# Fitting a nanobody to the helices of a HEPN domain

A surface that mixes aromatic rings, aliphatic side chains and charged groups poses a chemical problem. A binder has to cover the greasy parts without stranding polar atoms that would otherwise bond to water. Here that surface belongs to a HEPN domain protein from the unclassified Parcubacteria group, and the binder is a 120-residue nanobody.

Target sequence: MNPYQKQVDFFILEAKRHFKTAVSLYKGKHYDWSLFVGHLTLEKLLKAAVIVATNKPAPYIHNLQELAKRARLELSVQQIADLGEITTFNLAVRYEAEQYAFYKKCAAAYAKKWLRKIEKFKLWLEKNLSNP

Starting nanobody: EVQLVESGGGLVQPGGSLRLSCTTSTSIFNIMLFGWYRQAPGKQRELVASIGGVGGISYADSMKGRFTISRDNARNTVFLEMNNLTTEDTAVYYCNALVVDDGLNLFQYWGQGTQVTVSS

Here is the predicted structure of the unmutated complex.
Amino acid sequence: MNPYQKQVDFFILEAKRHFKTAVSLYKGKHYDWSLFVGHLTLEKLLKAAVIVATNKPAPYIHNLQELAKRARLELSVQQIADLGEITTFNLAVRYEAEQYAFYKKCAAAYAKKWLRKIEKFKLWLEKNLSNP
Amino acid sequence: EVQLVESGGGLVQPGGSLRLSCTTSTSIFNIMLFGWYRQAPGKQRELVASIGGVGGISYADSMKGRFTISRDNARNTVFLEMNNLTTEDTAVYYCNALVVDDGLNLFQYWGQGTQVTVSS
């Protein structure tokens, strides 16, 4: 068994909690924050996948494409592109003007589309973590 | 660590008004999202209104313009003005803050709640 299995299990649990929060934020019409928390869902799952692949603690990395590469995941061209877009949802590294621009970009339809893509990716990652 | 202190609850007649306050232990610009929630007896806690540091304001559909959320940055305080109250508004009202640290860890902080009772 992986010596960091407790951390893997914790990240999977956090990801489930984060996705529920992202859905709640979408229902509350906070589309920018919904997508931000949605992207945290994938970051936690990808960090769990890196631990599983490497038997080492999760790296201090926020780029989702890089995490997927380190996790040795086999991704389609579309999945790689989607992770690139979802990586841009990280509001925590942006100045107020950039955060406001993202807020303006996040209409209900945009947020619904990407929240659905995040959920699909979440389910795919959870299946991969169950069948290492 | 963020501490949230609510005030302004109480007993009010139907049709009346109350103003709830939530004061934070940190600048409200350090908090990603403030929310007011309520929980009536036997019901799940529900979002009433929210205000972001740089994002917009949102209200639950059931409030229909009766409630107004606002902030006073100088006092690190968020308000909920509640007008035309009915008995269905009776609940404990909670202030909520959503914060993200440098490691992208998500934290929620809750106040202790303030009781609003609308009694005919």
């Amino acid at each position: 068994m992986n010596p960091y299995q407790k951390q893997v299990d914790f990240f999977i649990l956090e990801a489930k909690r984060h996705f529920k929060t992202a859905v709640s934020l979408y229902k509350g019409k906070h589309y920018d924050w919904s997508l931000f928390v949605g992207h945290l869902t994938l970051e936690k799952l990808l960090k769990a996948a890196v631990i599983v692949a490497t038997n080492k603690p999760a790296p201090y990395i926020h780029n989702l494409q890089e995490l997927a590469k380190r996790a040795r995941l086999e991704l389609s061209v579309q999945q790689i592109a989607d992770l690139g877009e979802i990586t841009t949802f990280n509001l925590a590294v942006r100045y107020e003007a950039e955060q406001y621009a993202f807020y303006k970009k996040c209409a209900a339809a945009y947020a619904k589309k990407w929240l659905r893509k995040i959920e699909k990716f979440k389910l795919w990652l959870e299946k991969n973590l169950s069948n290492p | 660590e963020v501490q949230l202190v609510e005030s302004g609850g109480g007993l009010v007649q139907p049709g009346g008004s109350l103003r709830l306050s939530c004061t934070t232990s940190t600048s409200i610009f350090n908090i990603m999202l403030f929310g007011w929630y309520r929980q009536a007896p036997g019901k799940q806690r529900e979002l009433v209104a929210s205000i972001g540091g740089v994002g917009g304001i949102s209200y639950a559909d059931s409030m229909k313009g009766r409630f107004t959320i606002s902030r006073d940055n100088a006092r690190n305080t968020v308000f909920l003005e509640m007008n035309n109250l009915t008995t269905e508004d009776t609940a404990v009202y909670y202030c909520n803050a959503l914060v993200v640290d440098d490691g992208l860890n998500l934290f929620q902080y809750w106040g202790q709640g303030t009781q609003v009772t609308v009694s005919s």

All structures and outcomes here are computed, with effects drawn from comparing predicted interfaces, and none is measured. Numbering runs sequentially along each chain, with no antibody scheme.

At the outset, the binder's CDR1 and CDR2 loops lie around target H30 and W33, while CDR3 reaches helical residues including H18, F36, V37 and L40. Each candidate mutates the parent sequence, meaning the best design so far.

## S to N at position 58, N to Y at position 105

In this binder, the two mutations are predicted to leave binding about the same, so the parent stays. In CDR2, N58 rests against target G28 without serine's hydrogen bond to that backbone or its contact with H30. In CDR3, Y105 loses asparagine's bond to target K44. Other contacts, including a salt bridge to target K29, also go, but new packing on target W33, R94 and Y103 may compensate.

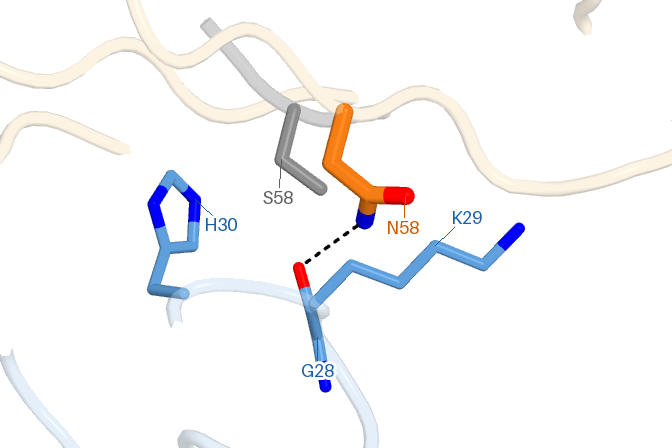
S to N at position 58 near target G28, K29 and H30, with the old side chain gray, the new one orange and target residues blue. Dashes in these pictures mark polar contacts in a single prediction; some don't hold up in repeat predictions, and the text doesn't count them.

## S to A at position 58, L to G at position 104

Placed in the parent sequence, these mutations leave predicted binding roughly where it was, and neither is kept. A58 still meets target H30 but has no hydroxyl for G28. In CDR3, leucine lies against target L40 and H62, whereas glycine only grazes L40. Neither original side chain seems essential here.

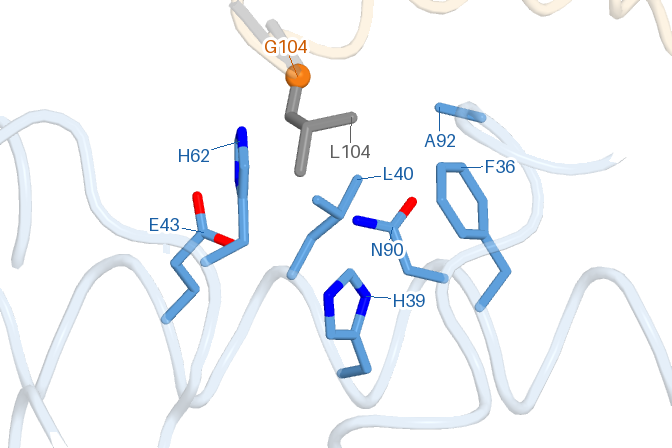
L to G at position 104, with target F36, L40 and H62.

## G to M at position 55, V to W at position 100

This variant is predicted to associate far less readily than the parent and is dropped. Originally, G55 in CDR2 brushes target Y103, and V100 in CDR3 sits on target F36. The variant has no reliable placement on the target, so its contacts cannot be read. Both mutations add bulk, and either could be responsible.

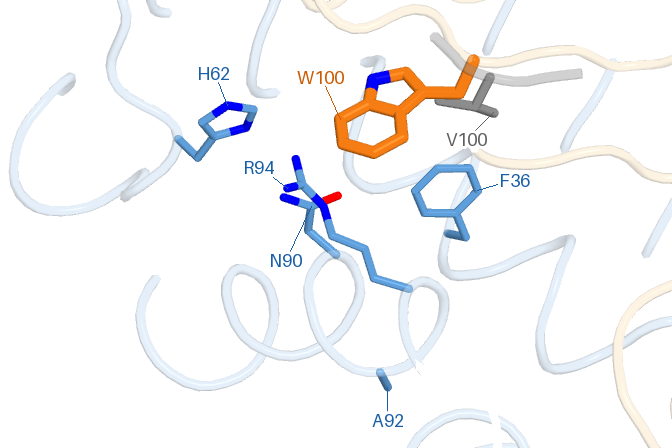
V to W at position 100, with target F36, H62 and R94.

## G to S at position 52, V to S at position 54

These CDR2 mutations boost predicted binding, and the candidate becomes the parent. S52 meets target H30, where glycine had no lasting contact, although binder S50 and S58 stop packing on that ring. Position 54 trades valine's contacts with target E96 and Q99 for hydrogen bonds to D32 and W33 and packing on Y103. A small hydroxyl plausibly suits this polar spot, but the two serines share the credit.

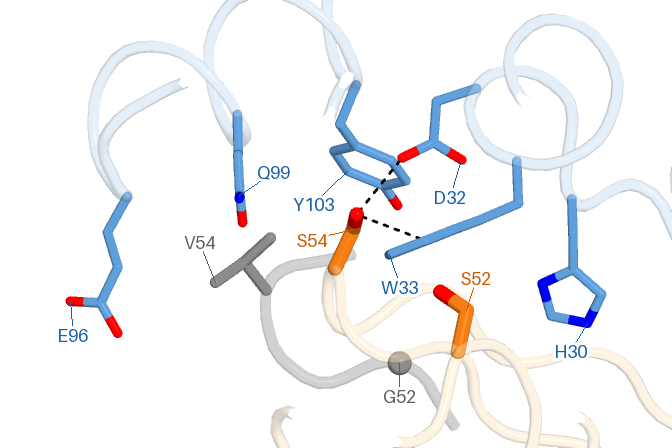
G to S at position 52 and V to S at position 54, with target H30, D32, W33 and Y103.

## S to P at position 54

Proline, placed in the new parent, leaves modelled binding about where it was, so serine stays. The hydrogen bonds to target D32 and W33 disappear, and the ring settles against target Q99, Y100 and Y103. Compact packing can apparently substitute for those bonds.

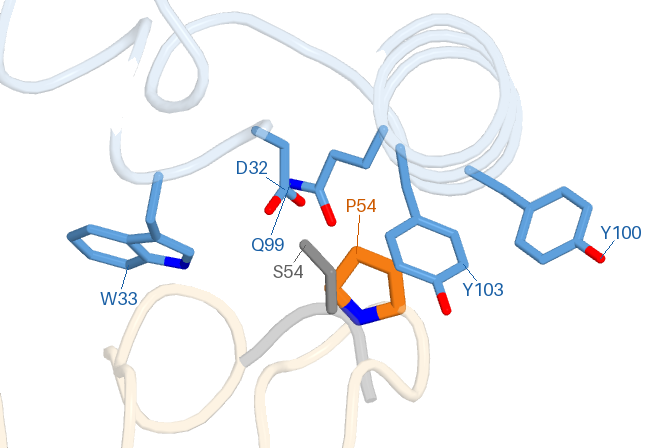
S to P at position 54, with target D32, W33, Q99, Y100 and Y103.

## L to M at position 104, L to F at position 106

This CDR3 variant is expected to associate less readily, and the parent stands. M104 keeps target H62 but leaves L40 for the charged E43 and K47. F106 adds target T21 and L40 to leucine's contacts with H18 and V37. Meanwhile, binder S54 loses its bond to target D32. The longer side chains may unsettle the fit despite reaching more surface.

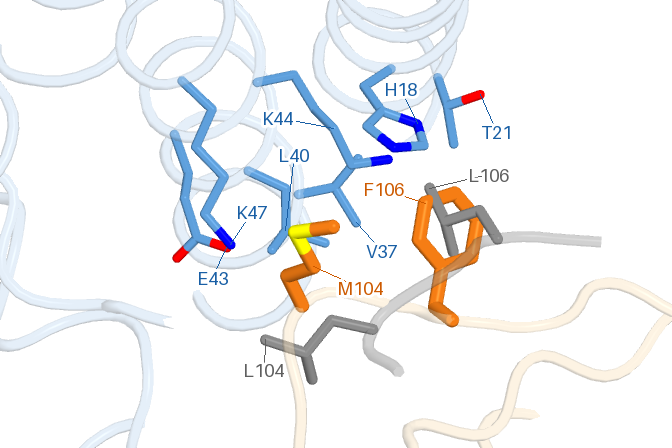
L to M at position 104 and L to F at position 106, with target H18, V37, L40, E43 and K47.

## G to Y at position 53, S to T at position 58

In this binder, the pair reduces predicted binding and is discarded. G53 in CDR2 skims target W33, and tyrosine only skims E96 and Q99, earning little for its size. T58 has a hydroxyl yet loses the bond to the backbone of target G28. Binder S54 also lets go of target D32.

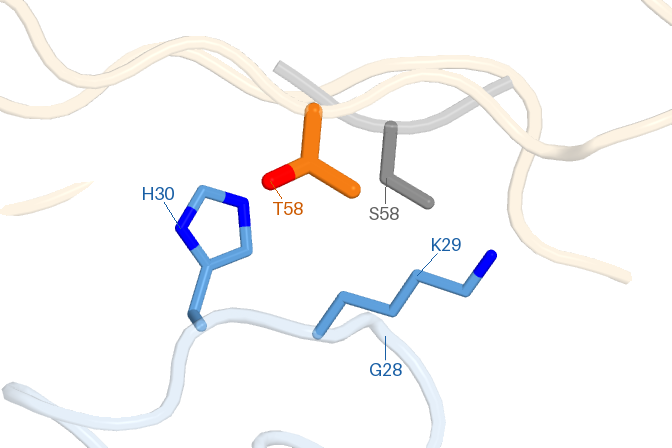
S to T at position 58, with target G28, K29 and H30.

## S to K at position 50, S to Q at position 58

Placed in the parent, these CDR2 mutations shift predicted binding sharply for the worse and are not kept. K50 leans on target H30 without serine's hydrogen bond. Q58 bonds to H30 instead, giving up the bond to the G28 backbone. Two long side chains may crowd a target loop that short ones approach closely.

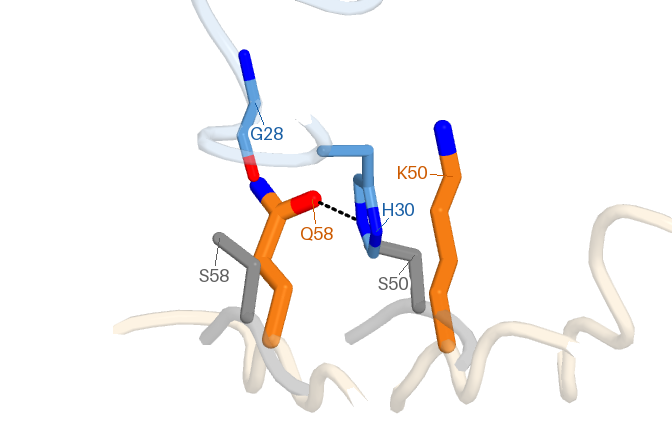
S to K at position 50 and S to Q at position 58, with target G28 and H30.

## G to Y at position 53, L to W at position 106

This variant is modelled as associating far less readily, so the parent remains. Y53 now lies on target Q99. W106 retains target H18 and V37, adds R17 and T21, and hydrogen bonds to H18. However, the nanobody shifts, and binder L104 comes off target L40. The new contacts may reflect a binder displaced to make room for the rings.

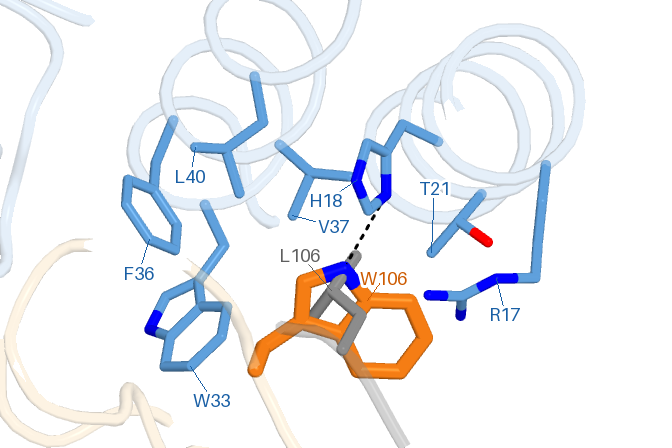
L to W at position 106, with target R17, H18, T21 and V37.

## G to L at position 56

This single CDR2 mutation reduces predicted binding and is dropped. Glycine lightly touches target H30 and Y103, while leucine presses on Y103. The binder moves, separating its L33 from target H30 and its S54 from target D32. The loop probably needs glycine's small size or backbone freedom here.

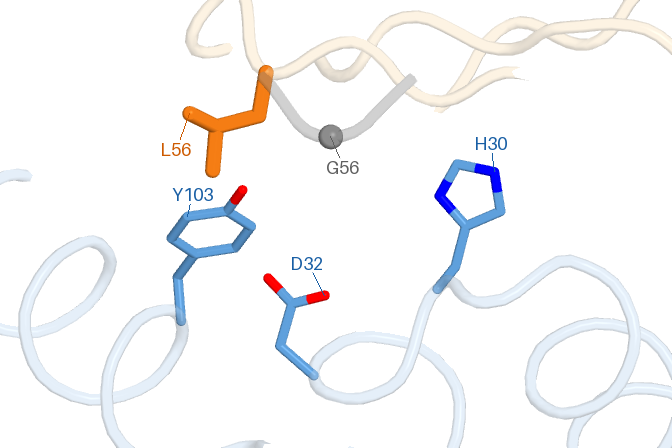
G to L at position 56, with target H30, D32 and Y103.

## G to E at position 53, L to Y at position 104

In the parent background, these mutations shift computed binding strongly for the worse, and both are rejected. E53 finds no stable partner, and its charge may be unwelcome in a region containing target D32 and E96. Y104 keeps target L40 and H62, reaches A92 and hydrogen bonds to N90. The binder is nonetheless repositioned, and its S54 loses the bond to D32.

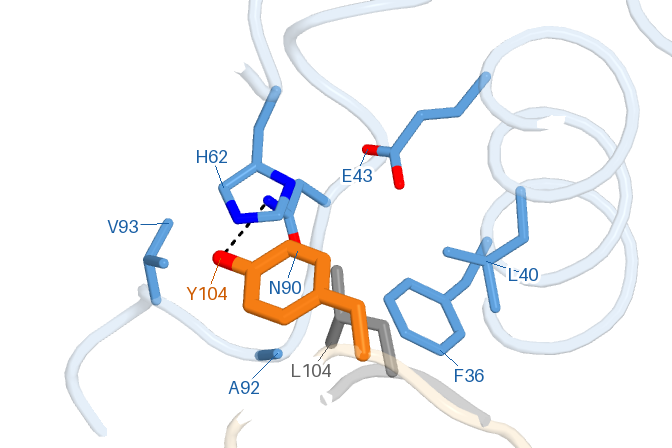
L to Y at position 104, with target L40, H62, N90 and A92.

## S to D at position 58, L to F at position 104

This variant is predicted to associate less readily and is set aside. D58 loses the bond to target G28, as might be expected if serine donates it to a backbone carbonyl, which a carboxylate cannot do. F104 adds target H39 and N90 to leucine's contacts, but any benefit is outweighed in this pairing.

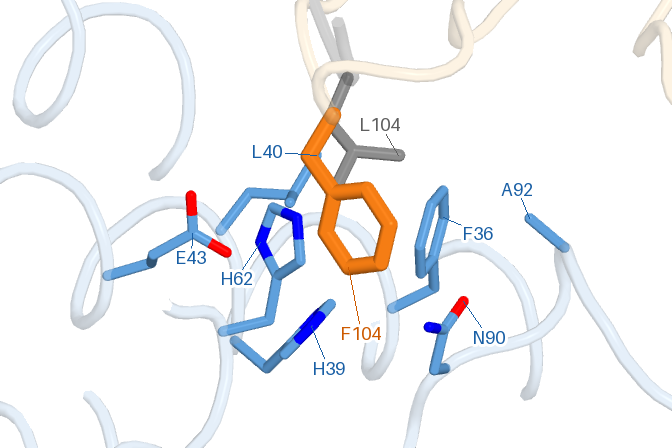
L to F at position 104, with target H39, L40, H62 and N90.

## F to T at position 34, G to S at position 53

In this binder, the two mutations boost predicted binding, giving a new parent. S53 hydrogen bonds to target Q99, as does the backbone of binder S54. Binder L104 moves from target L40 toward F36 and N90. Position 34 in CDR1 has no persistent target contact before or after, so any contribution is probably indirect. Serine may be small enough to reach Q99 without crowding, but its effect is not isolated.

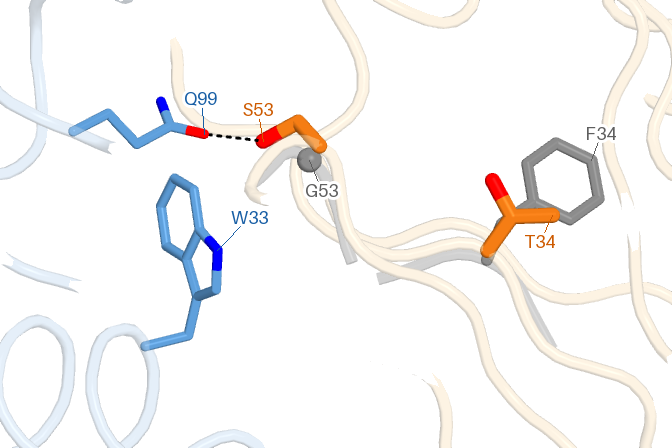
G to S at position 53 and F to T at position 34, with target W33 and Q99.

## M to I at position 32

Isoleucine, placed in this parent's CDR1, shifts predicted binding favorably and is carried forward. Methionine here touches target W33 and V37, and isoleucine keeps only W33. Binder L98 gains target L25, while the recent bonds to Q99 vanish. The contacts alone do not explain the gain, though a less flexible, branched side chain may seat better against the tryptophan.

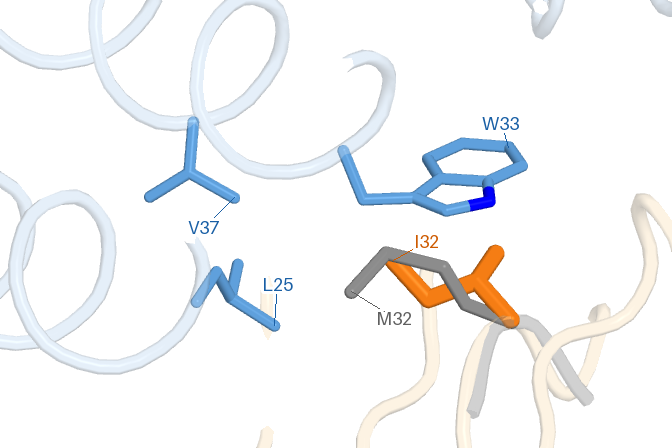
M to I at position 32, with target L25, W33 and V37.

## L to P at position 33, V to F at position 100

This variant is expected to associate far less readily, and the parent holds. P33 keeps leucine's contact with target H30 and adds L25, while F100 leaves target F36 for W33. Proline may distort CDR1, or the ring may be too large for valine's place, which would also fit the earlier tryptophan result.

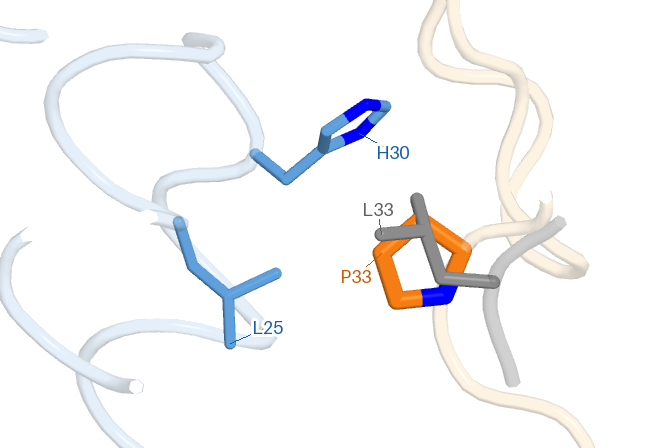
L to P at position 33, with target L25 and H30.

## I to M at position 32, S to G at position 58

Together these mutations greatly reduce predicted binding and are discarded. M32 touches target F36 as well as W33, and G58 loses the bond to target G28. The reversion undoes a known computed gain, so it probably accounts for part of the drop. Glycine may also loosen CDR2.

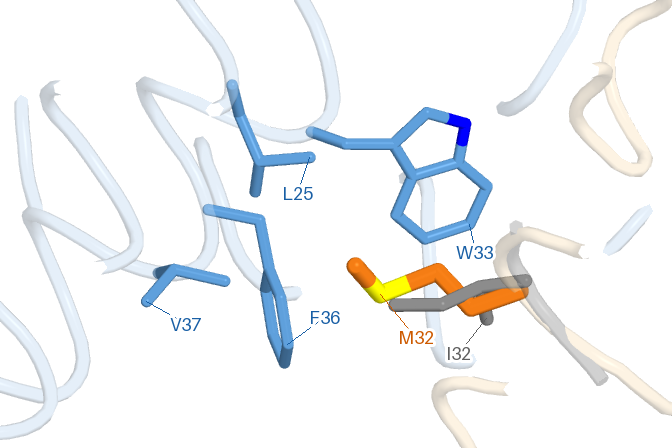
I to M at position 32, with target W33, F36 and V37.

## S to Y at position 54

Tyrosine, placed in the parent, shifts modelled binding heavily for the worse, so serine stays. Y54 lies against target W33 and Q99 and bonds to Q99, but gives up the bonds to D32 and W33 and the contact with Y103. Since proline also lost those bonds without an evident penalty, bulk is the likelier problem.

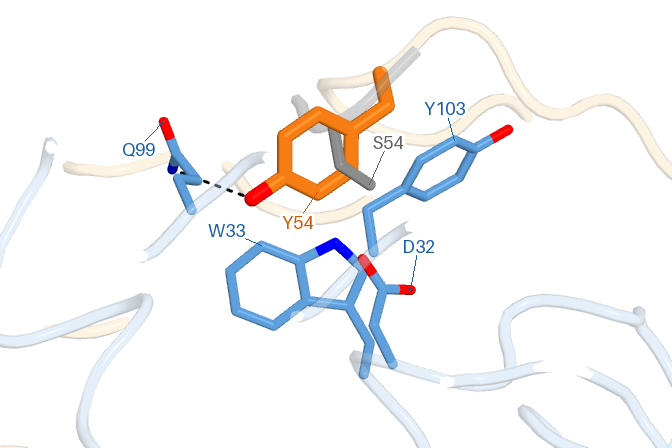
S to Y at position 54, with target D32, W33, Q99 and Y103.

## I to M at position 32, L to S at position 106

This variant is predicted to associate far less readily and is not kept. In the parent, I32 covers target W33, and L106 covers target H18 and V37. The variant has no dependable bound arrangement to inspect. Serine removes a hydrophobic contact, but the unfavorable return to methionine clouds its share of the loss.

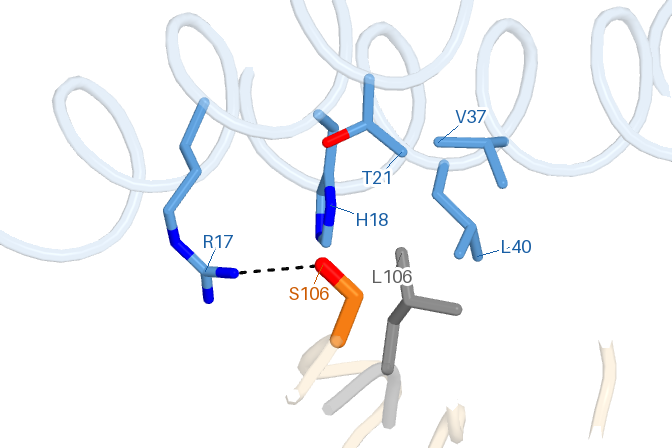
L to S at position 106, with target H18, V37 and L40.

## What this target wants

The best design carries M to I at position 32, F to T at position 34, G to S at positions 52 and 53, and V to S at position 54. It is predicted to bind far better than the start, with a confidently modelled interface.

Final nanobody: EVQLVESGGGLVQPGGSLRLSCTTSTSIFNIILTGWYRQAPGKQRELVASISSSGGISYADSMKGRFTISRDNARNTVFLEMNNLTTEDTAVYYCNALVVDDGLNLFQYWGQGTQVTVSS

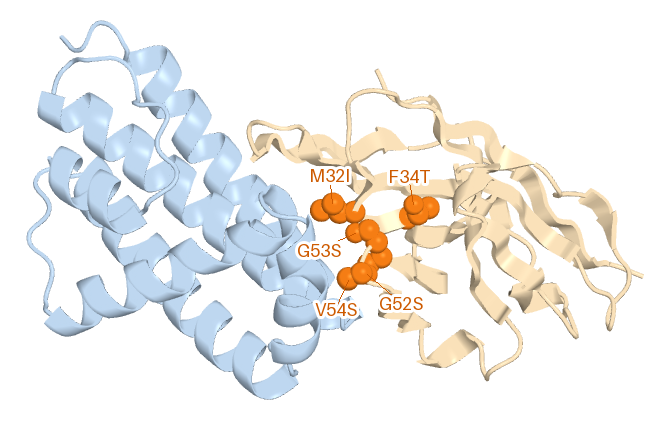
The final complex, with the target pale blue, the binder pale orange and side chains that differ from the start as orange spheres.

The predictions favor medium aliphatic side chains in CDR1 and CDR3. Binder I32 sits on target W33, L33 on H30, L98 on T21 and L25, V100 on F36, L104 on F36, L40 and H62, and L106 on H18 and V37. Isoleucine over methionine at position 32 is the one gain traced to a single mutation.

In CDR2, they favor small, mostly polar residues. Binder S50 bonds to target H30, S58 to the G28 backbone, and S54 to D32 and W33 while resting on Q99 and Y103. There is some latitude, with proline tolerated at position 54, and alanine or asparagine at 58 in paired mutations.

Above all, the predictions discourage added bulk. Tyrosine at position 54 and leucine at 56 each lower computed binding alone. Larger residues at 50, 100, 104 and 106, and tyrosine or glutamate at 53, appear only in poorer candidates, though always alongside another mutation. The favored binder has compact side chains that let all three loops settle together.